Researcher: The binder covers a mostly helical surface of ribonuclease VapC from Thermaceae, where glutamates and arginines lie among leucines, alanines and aromatic residues. It is a nanobody, numbered sequentially along the chain rather than by an antibody scheme.

Target: MIPPFLDTSALVKRYDPHEPGGSEVRALLEGAKAVLVSSLAIVEAVSAFRIKERQGVFTPEEVHLAVEALEAHAALQYRSVPPRPPVLREAKRLLLRHKLRAYDALHLATALVVARVGGLHPQELPFWTADEEQAKAAEAEGLAVRRV

Starting binder: EVQLLESGGGEVQPGGSLRLSCAASGFTFSLYALSWYRQAPGKQREWVSTIFPGGSTSYAESVKGRFTISRDNAKNTLYLQMSSLRAEDTAVYYCAKSFGNIVVGYKNEEYYGYWGQGTLVTVKP

This is the structural model for those sequences.
């Protein structure tokens, strides 16, 4: 079974019950032995938790607990893929073709490179995102997109 | 199927001790926050304690220093060690598994999708 890929916008929904689409992400993660993420997603998730703290959505205690849980999950369930040169080259190609921020392009590039290295057609790799521009770009690149 | 089964309840004198257990199955035990709740007769269910996947713990103020939550990931078992028991600790005690790893509002019972049937703890006057 091919593990799904989650970008940061989808991944963070695991940790906050008020996030729209969170029930779908939690159901996925409850059933999955592993999921694929960019290693950048771990860093971005910590930033997202701190943003929620500044907004008053998370307390400082809740940020600490979320980071601790994130690290435990990364050790046990998240297959983290670093942005090595093939991912960087692919991200540049994507930025020239799609309306994406740089970090969004890095996530999409990671998924496409993983599919390519694994000998998969992009349609065989589920790509989970909550960002509409990311979803459009992922669909245009042929990934099996799941919007949350 | 997720299953949670509490045991270890019984009668105890004030100042006494009990250890509650919750046997869990049907999910990857180590990935989830787990909580104890209790419900005294005629009262709303109240949060007692939570243990998180990374090992951190949190306690209701009324039990802090007297109760200890722990987990054994090899045995898929959650524990609540209760000491210095008081009459107000009399309740049915429940274990509960969170939906995913929800950390915001972890004391709120609506974010727990799976519950045991409970075990009765009675502290005699």
């Amino acid at each position: 079974m091919i593990p799904p890929f989650l970008d940061t916008s989808a991944l963070v929904k695991r940790y906050d019950p008020h996030e729209p689409g969170g029930s779908e992400v939690r159901a996925l993660l409850e059933g999955a032995k592993a999921v694929l993420v960019s290693s950048l997603a771990i860093v971005e998730a910590v930033s997202a938790f701190r943003i929620k703290e500044r907004q008053g959505v998370f307390t400082p205690e809740e940020v600490h607990l979320a980071v601790e849980a994130l690290e435990a999950h990364a050790a046990l369930q998240y297959r983290s893929v670093p942005p090595r040169p093939p991912v960087l080259r692919e991200a540049k190609r994507l930025l020239l073709r799609h309306k994406l921020r740089a970090y969004d392009a890095l996530h999409l590039a990671t998924a496409l490179v993983v599919a390519r290295v694994g000998g998969l057609h992009p349609q065989e790799l589920p790509f989970w995102t909550a960002d509409e521009e990311q979803a459009k770009a992922a669909e245009a690149e042929g990934l099996a997109v799941r919007r949350v | 199927e997720v299953q949670l089964l509490e045991s270890g309840g019984g009668e105890v004198q004030p100042g006494g001790s009990l250890r509650l257990s919750c046997a869990a199955s049907g999910f990857t035990f180590s990935l989830y926050a787990l909580s104890w709740y209790r419900q005294a007769p005629g009262k709303q269910r109240e949060w007692v304690s939570t243990i998180f996947p990374g090992g951190s713990t949190s306690y209701a103020e009324s039990v802090k220093g007297r109760f200890t939550i722990s987990r054994d990931n090899a045995k898929n078992t959650l524990y609540l060690q209760m000491s210095s028991l008081r009459a107000e600790d009399t309740a049915v005690y429940y274990c509960a598994k969170s939906f995913g790893n929800i950390v915001v509002g972890y004391k709120n019972e609506e974010y727990y999708g799976y519950w045991g049937q409970g075990t009765l703890v009675t502290v005699k006057p």

Modeller: Every structure and outcome here comes from a prediction model, with no binding measured. Each mutant is built on and compared with the template, the best design so far. Mutations are always in the binder.

Researcher: G100 in CDR3 only brushes target R26. What does G100D do?

Modeller: Predicted affinity decreases. The aspartate forms a salt bridge with R26, but binder Y111 loses its hydrogen bond to target H18. The new charge pair may come at the cost of shifting the loop.

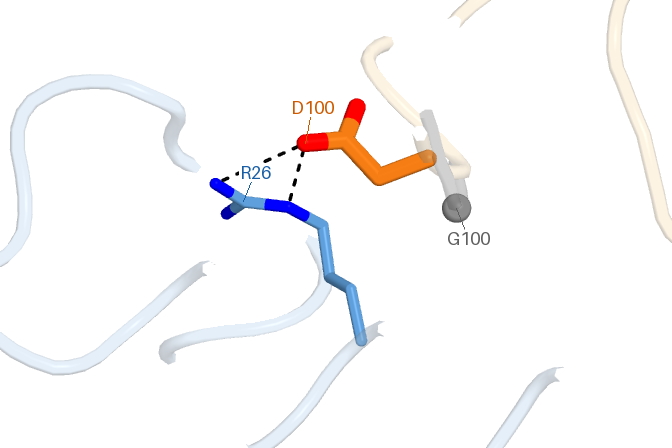
G100D beside target R26, with the old side chain gray, the new one orange and target residues blue. Here and below, any dashes link polar atoms that lie close in one sampled model; the text counts only contacts that most of the models share.

Researcher: And G54T? That CDR2 glycine grazes target E68 and A72.

Modeller: The calculation strongly disfavors it. Threonine packs against E68 and hydrogen-bonds to it, so the contacts don't explain the drop. Perhaps the turn needs a backbone shape that glycine adopts most easily.

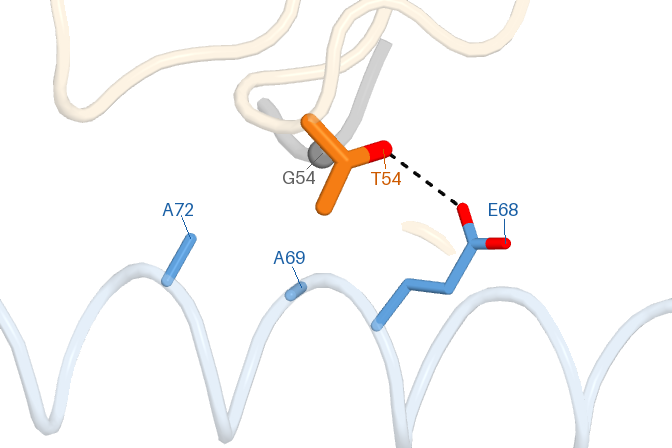
G54T with target E68, A69 and A72.

Researcher: What about G54W at the same spot?

Modeller: It is less likely to bind, by the model. Tryptophan covers target L65, E68, A69 and A72 and hydrogen-bonds to E68, but binder L31 and N101 lose their hold on target H73. It fares less badly than threonine, so size alone seems not to be the issue.

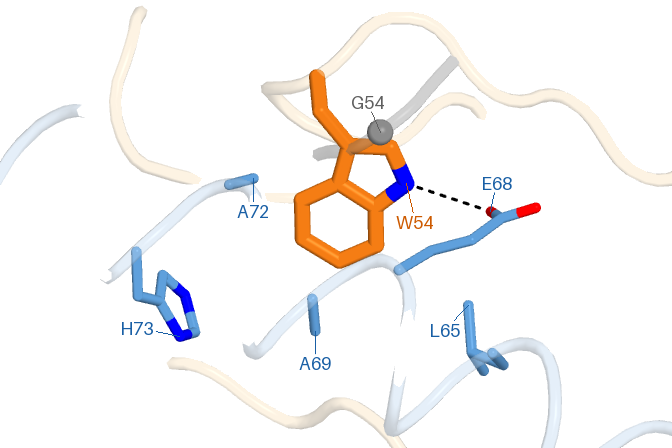
G54W with target L65, E68, A69, A72 and H73.

Researcher: Take S30L+G100D+V103L+Y114H. V103 rests on target L65 and A66, while S30, G100 and Y114 skim target L76, R26 and E30, respectively.

Modeller: Predicted affinity falls sharply. L30 meets L76, D100 pairs with target R14, and L103 lies against target Y15, A66 and A69. Binder G105 and Y106 lose their hydrogen bonds to target E62 and E61, suggesting a displaced CDR3, though no single mutation can be blamed.

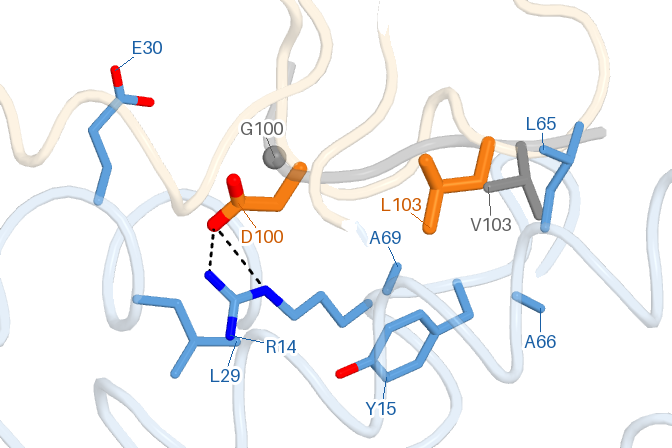
V103L and G100D with target R14, Y15, L65, A66 and A69.

Researcher: How does S30F+Y32E+F52V+G54A fare? F52 lies against target L65. The others make only glancing contacts, Y32 with target R14, L29 and E30.

Modeller: By the model, it is far less likely to bind. No reliable pose emerges, so repulsion from E30, reduced cover over L65 and the loss of G54 are only possible causes.

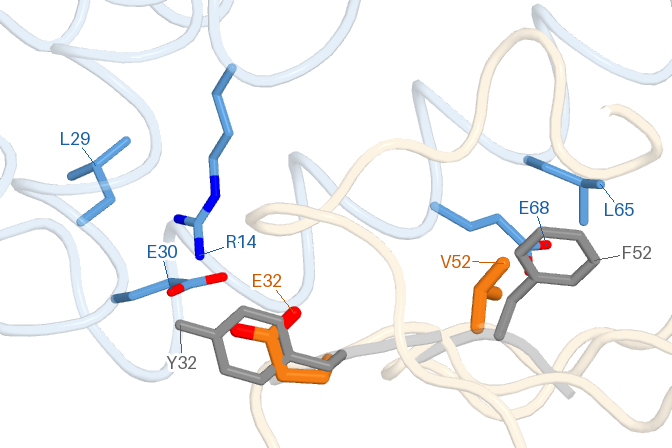
Y32E and F52V with target R14, L29, E30, L65 and E68.

Researcher: Consider P53V+S58K+F99E+V103A. The first three lightly touch the target, P53 at A72 and H73, S58 at E61 and F99 at R26. V103 sits on L65 and A66.

Modeller: The calculation favors this mutant, and it becomes the template. V53 packs against A72, while K58 lies along L65 and E61 and forms a salt bridge with the latter. A103 keeps valine's partners, and E99 hardly reaches R26. The added charge pair and packing plausibly help, but the four mutations share the credit.

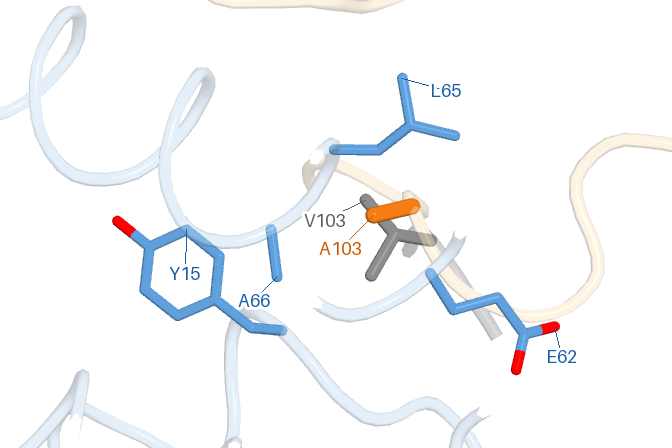
V103A with target Y15, E62, L65 and A66.

Researcher: Y32 now leans on target E30. Does Y32F matter?

Modeller: Predicted affinity is essentially unchanged, and the template keeps tyrosine. Phenylalanine leans on E30 too, so the hydroxyl seems to add little in this design.

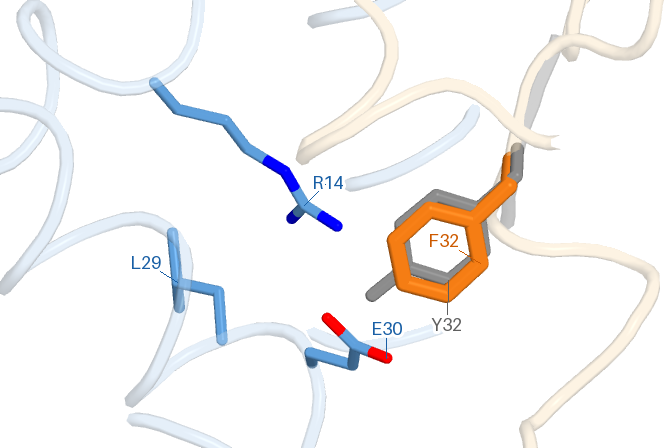
Y32F with target R14, L29 and E30.

Researcher: What of F52K+S56H+N101H+V104G? On the target, F52 touches L65, S56 hydrogen-bonds to E68, N101 meets H73, and V104 nestles among P17, F58 and E62.

Modeller: It is heavily disfavored by the calculation, which cannot place the binder with confidence. Giving up two hydrophobic contacts at once is a plausible cause.

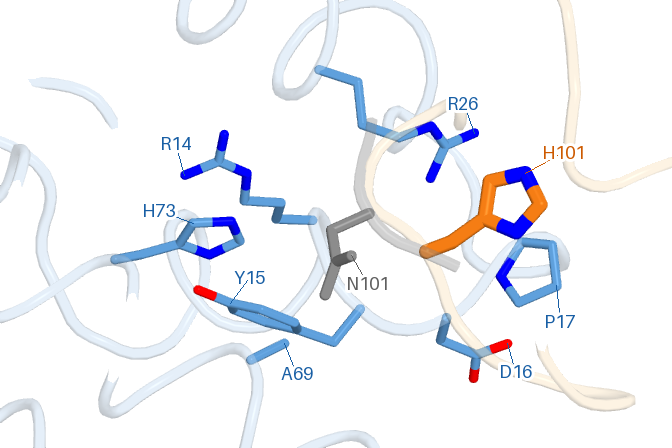
N101H with target R14, Y15, P17 and H73.

Researcher: S98 has no stable contact with the target. What happens with S98G?

Modeller: Predicted affinity increases, and G98 joins the template. It makes no stable contact either, but binder Y106 gains packing against target E61. The effect is probably indirect, with glycine letting CDR3 settle differently.

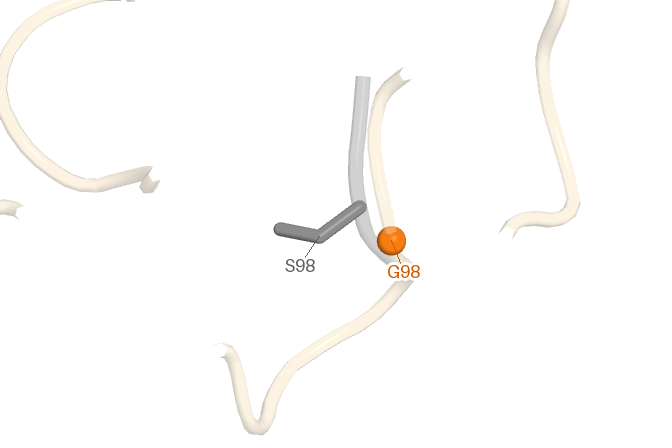
S98G, with no target residue near enough to draw.

Researcher: And K58H, replacing the lysine that pairs with target E61 and lies along L65?

Modeller: Binding becomes less likely, by the model. Histidine touches and hydrogen-bonds to E61, but the salt bridge and L65 contact go. Being shorter and mostly neutral, it probably suits this acidic spot less well.

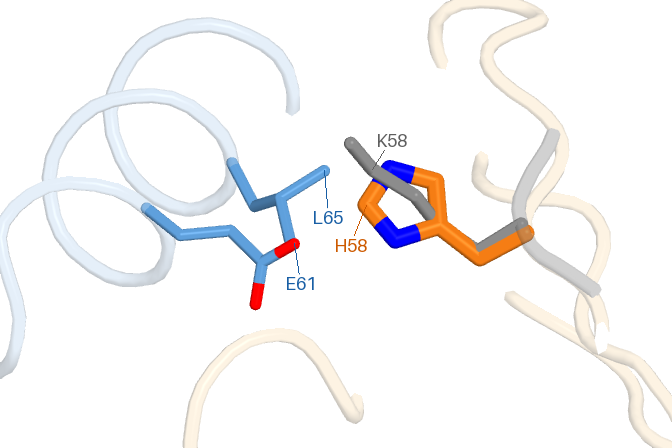
K58H with target E61 and L65.

Researcher: How about G100A+I102F+V104I+G105R? G100 skims target R14 and R26, and I102 has no lasting partner. V104 sits among target P17, F58 and E62, and the G105 backbone hydrogen-bonds to E62.

Modeller: The calculation disfavors it. A100 meets R26, F102 finds no partner, and I104 keeps valine's contacts. R105 touches target H18 but drops the E62 bond. Binder K58 also loses packing, and Y32 loses a hydrogen bond that it makes to the target E30 backbone in the template. These losses may outweigh the gains.

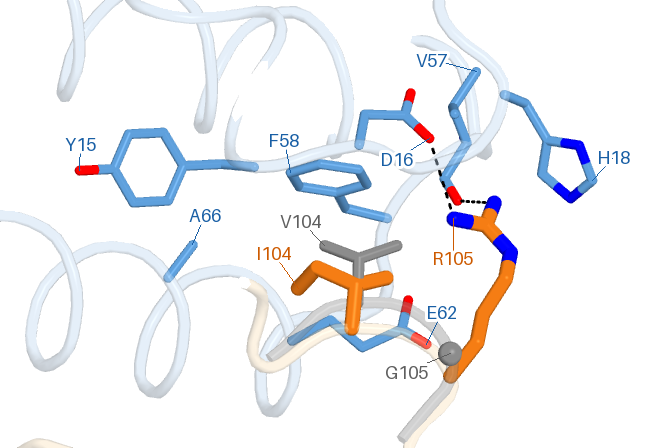
V104I and G105R with target H18, F58 and E62.

Researcher: A103 rests on target L65 and A66. What does A103I give?

Modeller: A large decrease in predicted affinity. Isoleucine adds contact with target E62, but binder Y106 stops packing on target E61 and L65, and Y32 loses its hydrogen bond. Bulk here probably pushes the neighboring part of CDR3 away from the helix.

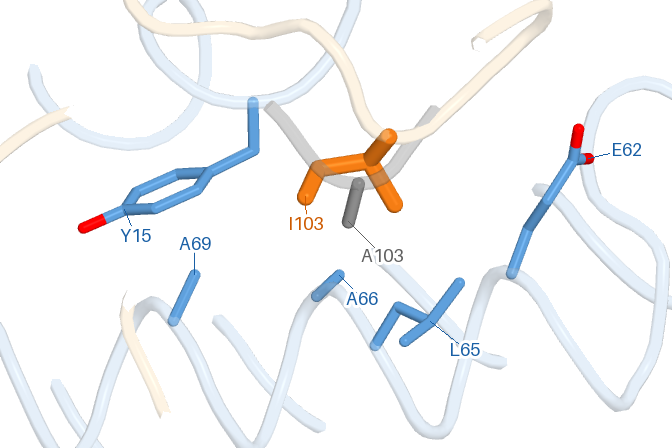
A103I with target E62, L65 and A66.

Researcher: Now S30G+G100S+N101F+G105R. S30 and G100 hardly touch the target. N101 packs against target Y15 and bonds backbone to backbone with R14, while G105 bonds to target E62.

Modeller: This mutant is less likely to bind, by the model. S100 hydrogen-bonds to R14 and F101 contacts target Y15, P17 and R26, but the backbone bonds from 101 and 105 vanish, as do the hydrogen bonds from binder Y32 and Y106. The new contacts apparently fail to compensate.

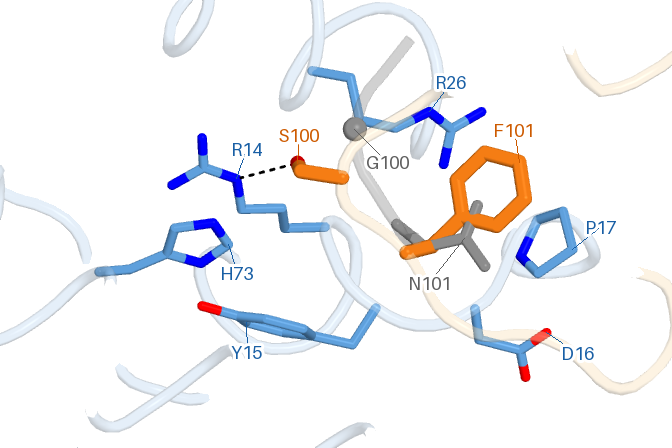
N101F and G100S with target R14, Y15, P17 and R26.

Researcher: And N101F alone, starting from those same R14 and Y15 contacts?

Modeller: Predicted affinity decreases here too. The ring lies against target Y15 and A69, but the R14 backbone bond is gone, along with binder Y32's bond to target E30. The smaller, polar asparagine may let the two backbones approach.

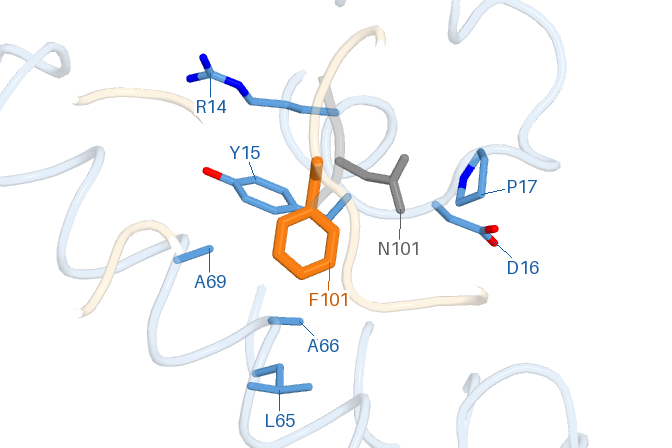
N101F with target R14, Y15 and A69.

Researcher: What about L31Y+Y32D+G105R+Y106H? On the target, L31 holds H73, L76 and Q77, Y32 bonds to E30, G105 bonds to E62, and Y106 engages E61 and L65.

Modeller: The calculation disfavors it by a wide margin. R105 gains a salt bridge with E62 and a hydrogen bond to target H18. However, D32 puts negative charge beside E30, Y31 loses packing on H73, and H106 gives up E61 and scarcely reaches L65. Repulsion and lost packing probably both contribute.

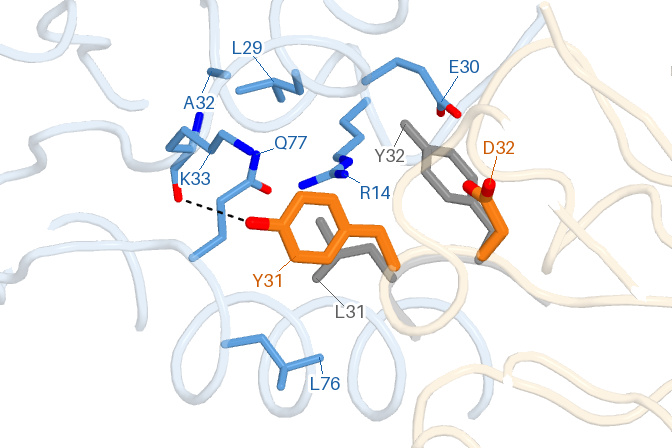
L31Y and Y32D with target E30, L76 and Q77.

Researcher: Back to V104, among target P17, F58 and E62. How does V104L do?

Modeller: By the model, it is less likely to bind. Leucine keeps those partners and adds target H18, but binder G105 and Y106 lose their hydrogen bonds to target E62 and E61. Branching farther from the backbone may nudge the loop out of position.

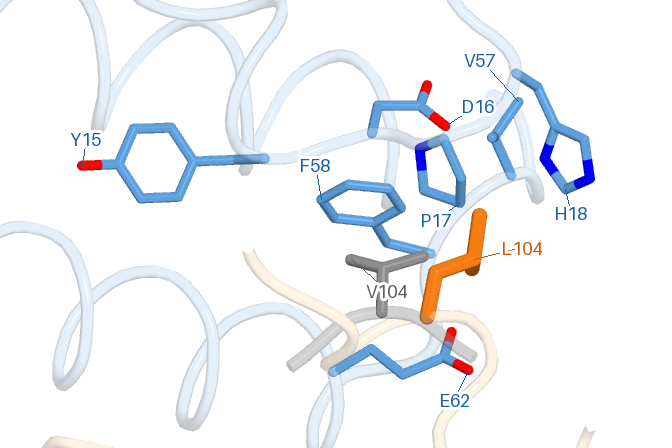
V104L with target P17, H18, F58 and E62.

Researcher: And V104I by itself, in that same pocket?

Modeller: Predicted affinity rises, and the template takes I104. The pocket contacts persist, binder V53 gains target A69, and binder Y114 hydrogen-bonds to target E30, although K58 leaves target L65. Isoleucine branches like valine, so it may fill more space while preserving the loop's shape. Its earlier companions presumably masked the benefit.

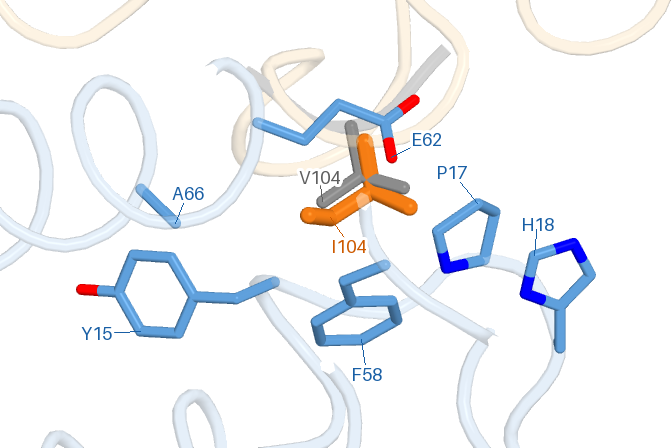
V104I with target P17, F58 and E62.

Researcher: Which design comes out best overall?

Modeller: The one carrying P53V+S58K+S98G+F99E+V103A+V104I. By the model, it is far more likely to bind than the starting design, and its interface is predicted with confidence.

Final binder: EVQLLESGGGEVQPGGSLRLSCAASGFTFSLYALSWYRQAPGKQREWVSTIFVGGSTKYAESVKGRFTISRDNAKNTLYLQMSSLRAEDTAVYYCAKGEGNIAIGYKNEEYYGYWGQGTLVTVKP

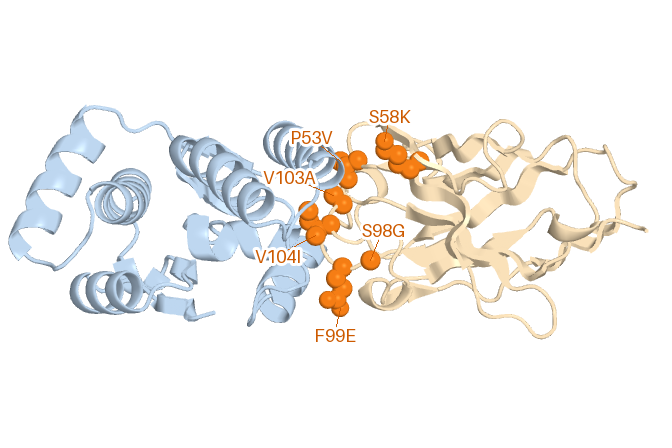
The whole final complex, with the target pale blue, the binder pale orange and side chains that differ from the start as orange spheres.

Researcher: So what does this target want from a binder?

Modeller: The predictions favor closely fitted hydrophobic cover on the target helix bearing L65, A66, A69 and A72, supplied by aromatic F52 and Y106, compact V53 and small A103. At binder position 104, isoleucine suits the target's P17 and F58 pocket better than valine or leucine. In CDR1, L31 covers target H73, L76 and Q77.

Around that core, they favor positive charges or hydrogen-bond donors facing the target's glutamates: K58 and Y106 at E61, S56 at E68, and K97, Y114 and Y32 at E30, though phenylalanine serves equally at 32 in an earlier template. They also favor keeping N101 and G105, whose backbones bond to target R14 and E62, and glycine at binder positions 54, 98 and 100.

They disfavor bulky replacements at binder 101 and 103 and, judging only from combined mutations, an acid at 32. On this surface, a new contact seldom raises predicted affinity when it costs existing hydrogen bonds.